User: I have a nanobody designed against a 3-oxoacyl-ACP reductase from Actinomycetes.

Target: MRTRTPHHYLVNNAGNSAQTPLGSTSVETVDALFAVHFKGVFFLTQALAPVLTDGGAIVNLSSGLARFAGDGWSVYGAMKGAIDVLSRYLAKELGPRGIRVNSVAPGPIATDFGGGTMRDNEQARSHMAAQAALGRVGEPDDIGPLIATMLSDRTHWITGQRVEASGGTLL

Starting binder: QVQLVESGGGLVRTGGSLRLSCAASGSIGRILAWKWYRQAPGLQREWIATIIPGNPNFYASSVEGRFTGSRENEETVYLYLNNLEPEDTAVYYCEVLLLEDGETYWGQGTQVTVSS

Folding the sequences together gives this model.
């Protein structure tokens, strides 16, 4: 049951992904990943904070790649780890207004991420499924309801936390 | 450099409607958020709406239910003003937050005048 308007919101991560192999990664690629996945999150939150109702909630999108190392994903993983840290700091700053801030870290999901590999490459998908305790890669429906729940009053005592939803990938 | 142009203002009678637009040009950067403000003569600027892609719109209580924001594309947003009252008379401004520098930019404003 909601006790507030539906204006609690998800900070999007709509930027493109890019691999960053050591030795061949450009400054432009790193700057773009930083801008989209960290700087944008910070400044969007700063712009929204004055208009959020007290008792609201924020969910920032992190990634399982902040916890497990994927080949070629160093900068992306680092930026998502920074989002986990940022979420804790913002939870502390916004706590006096009753605003909760958490990060949700999806594991491999069958989407367009990474060029659609988890969606379109059956061999890659089967490999990652074998790495998950629950035996499969995720679908968008595995993440959306979690985000909605984290934004709702049903999680009112949870703030400053990273919640990984990966089916137990690479434990 | 980003330029913002608000338009669509004008003179309307009480109960009338207007559609304001805010168009960004000159910059290719990503706009993270649009905000609408208004300022009546001698008063402080008042926040009235915020439009963020992927989120529901946010409205001040003074205009909720009467004003509606929408995003046309990555560079243009609208604000529909309905059931206008003389107290809505003001210059209406659009503000954008740019990703690239984390800074906000303002337009010149568009005058809305509501006659009784």
């Amino acid at each position: 049951m909601r006790t507030r308007t539906p204006h609690h919101y998800l900070v999007n991560n709509a930027g493109n992904s890019a691999q960053t192999p050591l030795g061949s990664t450009s400054v432009e690629t790193v700057d773009a990943l930083f801008a989209v996945h960290f700087k944008g999150v910070f400044f969007l939150t700063q712009a929204l904070a004055p208009v959020l109702t007290d008792g609201g909630a924020i969910v920032n999108l992190s990634s399982g790649l902040a916890r497990f190392a994927g080949d070629g994903w160093s900068v992306y993983g680092a930026m998502k780890g920074a989002i986990d840290v940022l979420s804790r700091y913002l939870a502390k700053e916004l706590g006096p207004r009753g605003i909760r801030v958490n990060s949700v870290a999806p594991g491999p999901i069958a989407t367009d991420f990474g060029g659609g590999t988890m969606r379109d490459n059956e061999q890659a998908r089967s490999h990652m499924a074998a790495q998950a305790a629950l035996g499969r890669v995720g679908e968008p429906d595995d993440i959306g309801p979690l985000i909605a729940t984290m934004l709702s009053d049903r999680t009112h005592w949870i703030t400053g936390q990273r919640v990984e939803a990966s089916g137990g990938t690479l434990l | 450099q980003v330029q913002l142009v608000e338009s669509g203002g004008g003179l309307v009678r009480t109960g009338g409607s207007l559609r304001l637009s805010c168009a960004a040009s000159g910059s290719i950067g990503r706009i993270l958020a649009w905000k609408w403000y208004r300022q009546a003569p001698g008063l402080q600027r008042e926040w009235i709406a915020t439009i963020i892609p992927g989120n529901p719109n946010f409205y001040a209580s003074s205009v909720e239910g009467r004003f509606t924001g929408s995003r046309e594309n990555e560079e243009t947003v609208y604000l529909y003003l309905n059931n206008l009252e003389p107290e809505d008379t003001a210059v209406y401004y659009c503000e954008v937050l740019l990703l690239e520098d984390g800074e906000t930019y303002w337009g010149q404003g568009t005058q809305v005048t509501v006659s009784s």

How does it sit?

Advisor: All structures and binding outcomes here are computed, not measured. Numbering is sequential along each chain, not an antibody scheme.

The binder covers a largely hydrophobic helical surface. In CDR1, Leu32 rests on target Gly40, and Lys35 hydrogen-bonds to the backbone of target Ala47. Framework Trp47 meets target Val51. In CDR2, Ile52 covers target Leu44 and Leu48, Phe58 lies against target His7, Tyr9 and Leu48, and Asn55 touches target Tyr9 and bonds to the Leu10 backbone. In CDR3, Leu97 contacts target Phe43 and Leu44, while Leu99 contacts target Ala35, Val36 and Lys39. The backbones of binder Leu99 and Glu100 both hydrogen-bond to that lysine.

User: Would L99H+D101A bind better or worse than the starting design, our incumbent?

Advisor: Worse, by prediction, with no reliable pose. Binder Asp101 only grazes target Lys39, whereas Leu99 covers target Ala35 and Val36. Polar histidine may suit that greasy patch poorly, though the two mutations cannot be separated.

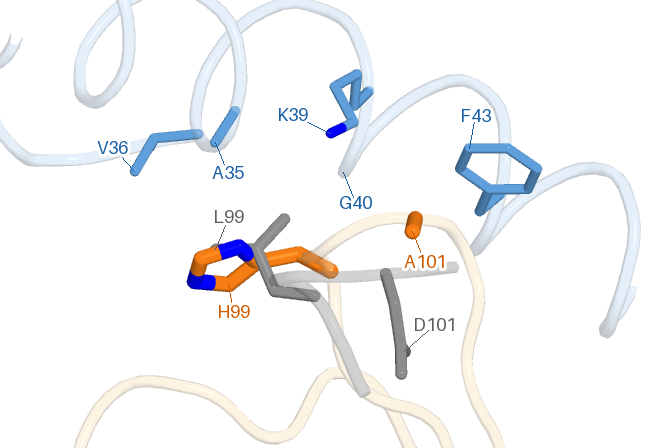
L99H+D101A near target Ala35, Val36 and Lys39, with old side chains gray, new ones orange and target residues blue. These views use one predicted model apiece and draw its polar contacts as dashes; only those that persist from model to model count as bonds in the text.

User: Assume L32H+G102L were introduced. Is binding predicted to drop?

Advisor: Yes, sharply, and the model cannot place the binder with confidence. Binder Leu32 sits against target Gly40 and Gly102 skims target Phe43. A polar ring at the first site or added bulk at the second could disturb the close fit.

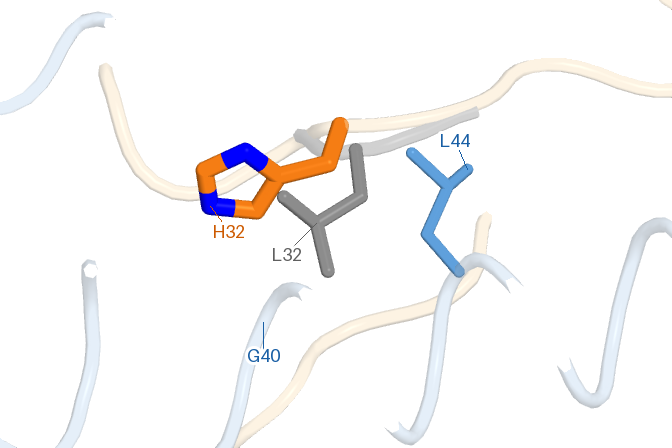
L32H near target Gly40 and Leu44, with the variant laid onto the earlier pose.

User: Can E100W+G102W be regarded as beneficial?

Advisor: No, it is predicted to be highly detrimental, with no dependable pose. Binder Glu100 holds target Lys39 through its backbone, and Gly102 leaves CDR3 flexible beside target Phe43. Two tryptophans may crowd or reshape the loop.

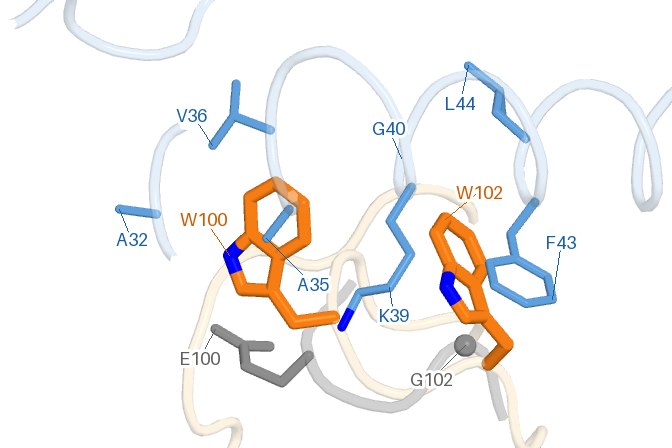
E100W+G102W laid onto the earlier pose, near target Lys39 and Phe43.

User: Following F58M, how does the binder compare with the incumbent?

Advisor: It is predicted to bind better, and becomes the incumbent. Binder Phe58 lies on target His7, Tyr9 and Leu48; methionine keeps Leu48 and trades the other two for Val51. A flexible nonpolar chain probably settles onto these aliphatic residues more easily than a rigid ring.

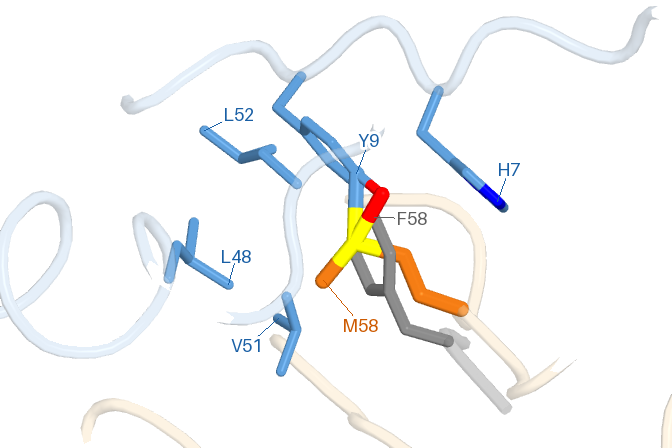
F58M among target His7, Tyr9, Leu48 and Val51.

User: How would you describe the impact of K35P+G102Y?

Advisor: Negative, the prediction suggests. Binder Tyr102 gains packing on target Lys39 and Phe43, and Met58 reaches target Leu52. But proline cannot make the bond from binder Lys35 to the target Ala47 backbone, and binder Leu32, Ile52 and Leu99 lose target Gly40, Leu44 and Ala35, respectively. The losses apparently outweigh the gains.

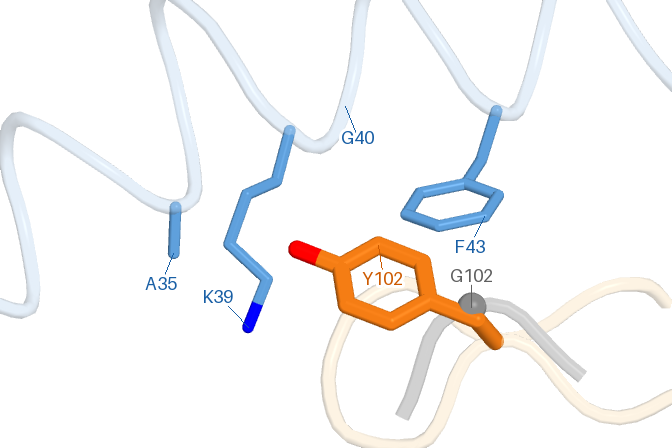
G102Y beside target Lys39 and Phe43.

User: What does N55Q+M58Y do to binding?

Advisor: It weakens predicted binding. Binder Asn55, by now only brushing target Tyr9 and Leu10, becomes a glutamine bonded to the target Val11 backbone. Binder Tyr58 bonds to the target Tyr9 backbone and keeps Leu48, but gives up Val51. The new hydrogen bonds may not repay the cost of shedding water and losing nonpolar contact.

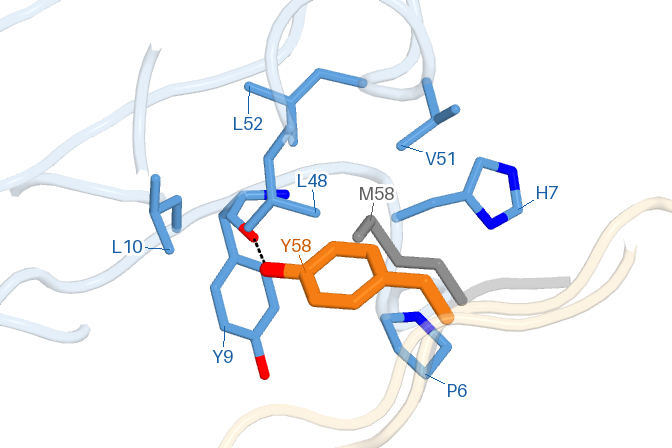
M58Y near target Tyr9, Leu48 and Val51.

User: Would A33L+Y59E bind better or worse than the incumbent?

Advisor: Worse, according to the model. Binder Ala33 just reaches target Leu44, while leucine presses on Leu44 and Leu48. Neither tyrosine nor glutamate at binder position 59 makes a lasting contact. Meanwhile binder Leu97 loses target Leu44 and Leu99 loses its bond to target Lys39, so the extra bulk may displace CDR3.

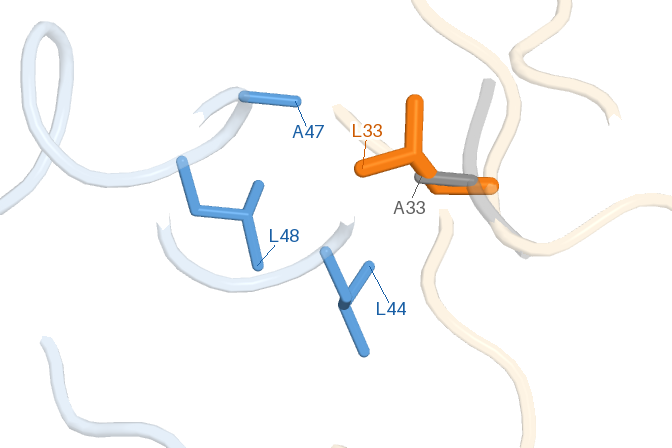
A33L beside target Leu44, Ala47 and Leu48.

User: Assume T50V were introduced. Is binding predicted to drop?

Advisor: No, it is predicted to rise, so Val50 joins Met58 in the incumbent. Both threonine and valine at this CDR2 position touch target Leu48 and Val51 only lightly, so the contacts don't explain the gain. Swapping a hydroxyl for a methyl plausibly suits the nonpolar surroundings without adding bulk.

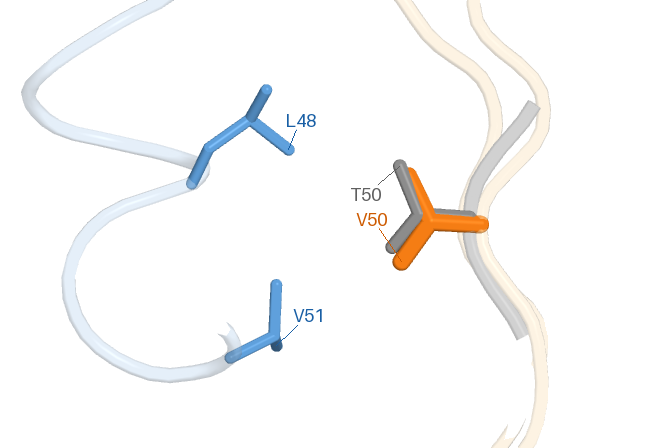
T50V facing target Leu48 and Val51.

User: Can N55Q+M58R be regarded as beneficial?

Advisor: No, it is expected to be detrimental. Binder Gln55, like asparagine, makes only glancing contact. Binder Met58 lightly touches target His8, Leu48, Val51 and Leu52, whereas arginine skims Pro6, His8 and Tyr9. Leaving the aliphatic patch may be the cost, even though binder Leu97 gains target Phe43.

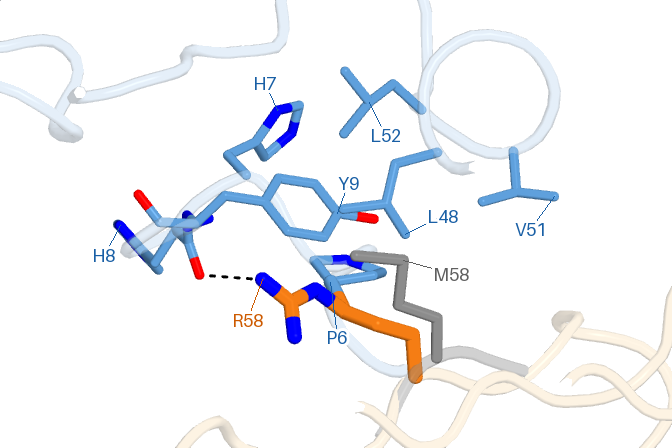
M58R near target Pro6, His8, Tyr9 and Leu48.

User: Following L97R+L99F, how does the binder compare with the incumbent?

Advisor: It is predicted to bind far worse, and no trustworthy pose emerges. The binder's two leucines cover target Leu44 and Ala35. A charge at one nonpolar site and a broad ring at the other could each be disruptive.

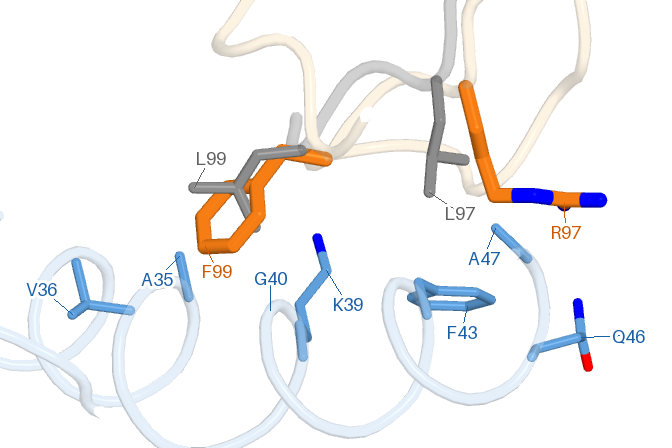
L97R+L99F near target Ala35, Lys39, Phe43 and Ala47.

User: How would you describe the impact of L97I+L99D?

Advisor: Most likely negative, as modelled. Binder Ile97 contacts target Ala47 instead of Leu44. Binder Asp99 loses leucine's packing on target Ala35 and its backbone bond to Lys39, forming no salt bridge in return. Binder Leu32 picks up target Leu44, but Ile52 releases it. Leucine's shape and greasiness seem hard to replace in CDR3.

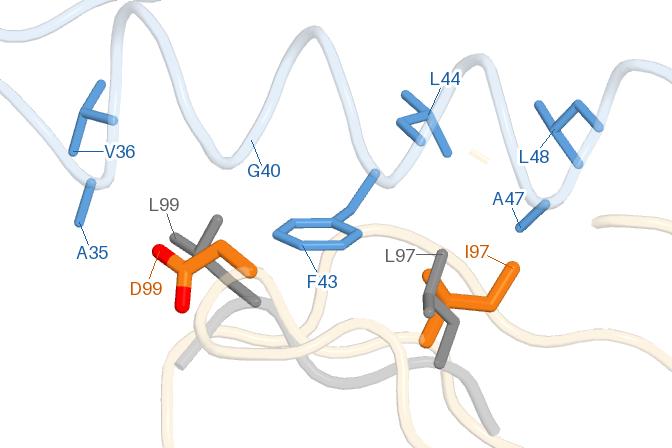
L97I+L99D near target Ala35, Val36, Leu44 and Ala47.

User: What does L97W do to binding?

Advisor: It greatly weakens predicted binding. Like isoleucine, tryptophan at binder position 97 leaves target Leu44 for Ala47. This single mutation suggests that being hydrophobic is not enough: the side chain must also fit against target Leu44.

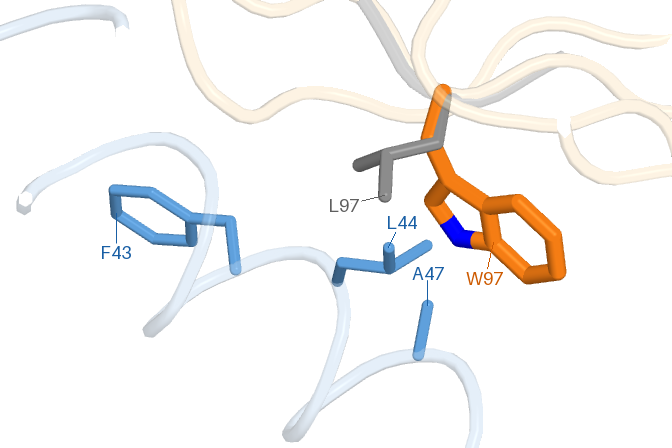
L97W near target Phe43, Leu44 and Ala47.

User: Would N55L bind better or worse than the incumbent?

Advisor: The prediction is worse. Binder Asn55 only brushes target Tyr9 and Leu10, while leucine packs against Tyr9, so the contacts alone don't account for the drop. Asparagine may help shape the CDR2 turn or suit the exposed target backbone nearby.

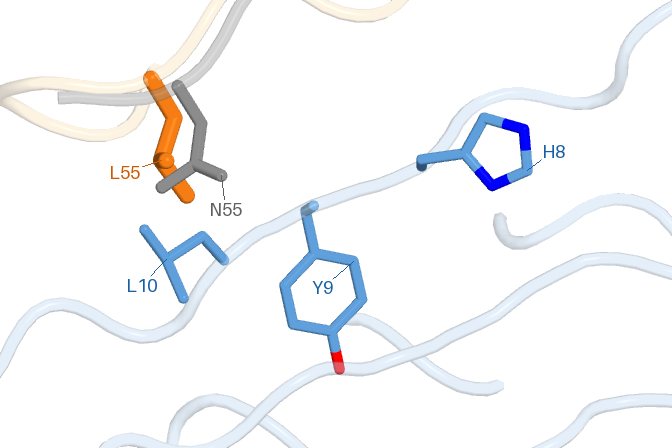
N55L beside target His8, Tyr9 and Leu10.

User: Assume L32W were introduced. Is binding predicted to drop?

Advisor: Yes, steeply. Binder Trp32 keeps leucine's contact with target Gly40, bonds to its backbone and reaches Leu44. Yet binder Leu99 loses its backbone bond to target Lys39. The hollow over the glycine may be too small for a ring, consistent with the earlier histidine variant.

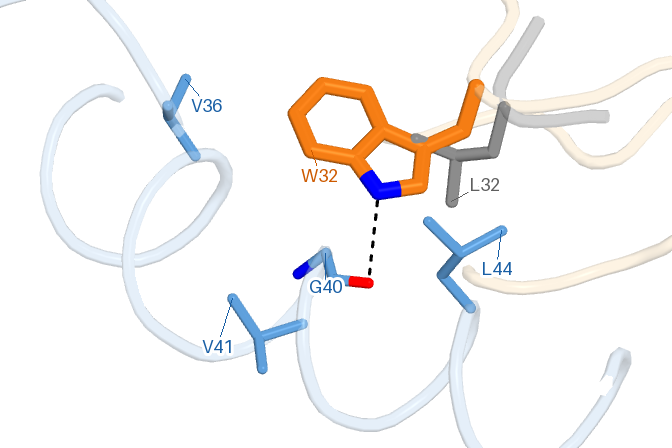
L32W beside target Gly40 and Leu44.

User: Can I52V+E100D be regarded as beneficial?

Advisor: Yes, it is predicted to help, and both mutations enter the incumbent. Binder Val52 still covers target Leu44 and Leu48, and Asp100 keeps the backbone bond to target Lys39. Each side chain is one carbon shorter, which may ease the fit, but the unchanged contacts don't show which matters.

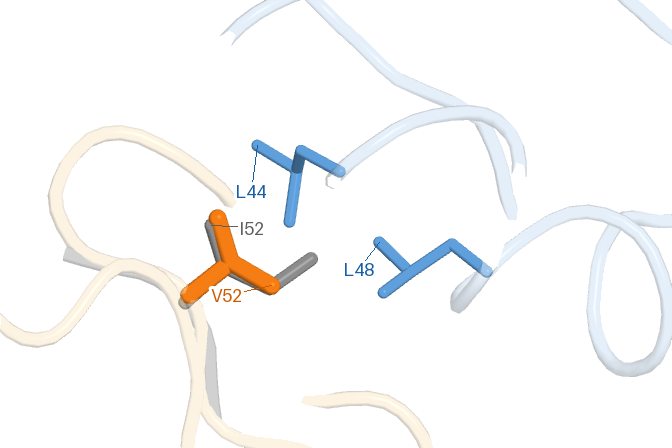
I52V against target Leu44 and Leu48.

User: Following A33F, how does the binder compare with the incumbent?

Advisor: Predicted binding is much worse. Where binder Ala33 grazes target Leu44, phenylalanine packs on Leu44, Ala47 and Leu48, and binder Leu97 gains target Phe43. However, binder Val52 loses target Leu48, and framework Glu64 loses its hydrogen bond and packing with target His7. Like leucine here, the ring seems to wedge neighbouring contacts apart.

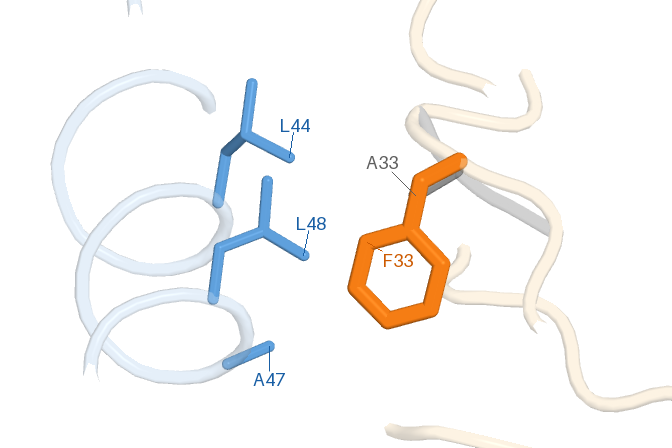
A33F against target Leu44, Ala47 and Leu48.

User: How would you describe the impact of D100V?

Advisor: Negligible, by prediction, so the incumbent keeps Asp100. Valine makes the same backbone bond to target Lys39, suggesting that this binder position needs no negative charge.

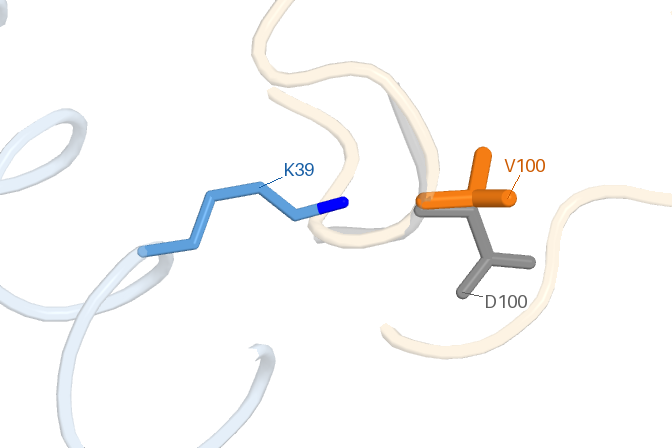
D100V beside target Lys39.

User: Which design comes out best overall?

Advisor: The one carrying T50V+I52V+F58M+E100D, which has a confidently modelled interface and is predicted to bind far better than the start.

Final binder: QVQLVESGGGLVRTGGSLRLSCAASGSIGRILAWKWYRQAPGLQREWIAVIVPGNPNMYASSVEGRFTGSRENEETVYLYLNNLEPEDTAVYYCEVLLLDDGETYWGQGTQVTVSS

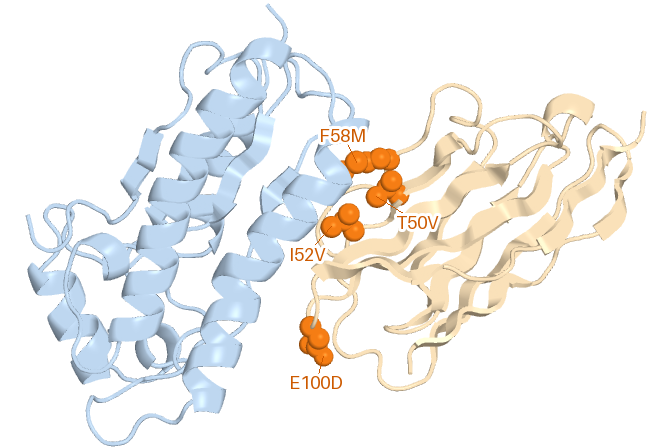
The final complex, with the target pale blue, the binder pale orange and side chains that differ from the start as orange spheres.

User: What does this target want from a binder?

Advisor: The predictions favor modest nonpolar side chains along its helical surface. Binder Leu32 covers target Gly40, Leu97 meets target Leu44, and Leu99 covers target Ala35 and Val36. Binder Val50 and Val52, with Trp47, cover target Leu44, Leu48 and Val51. Flexible methionine is preferred at binder position 58, finally resting on target His8 and Leu52.

Polar contacts secure the edges. The binder backbone at 99 and 100 bonds to target Lys39, with aspartate or valine equally acceptable at 100. Binder Asn55 bonds to the target Val11 backbone, the Tyr59 backbone to target His8, and Glu64 to target His7.

The predictions disfavor bulk at binder position 33, tryptophan at 32 or 97, and leucine at 55. Charges at 58, 97 or 99, proline at 35 and replacements for Gly102 also fare poorly, though only as parts of pairs. Above all, they favor preserving the existing fit, since larger side chains often gain contacts of their own while their neighbours lose theirs.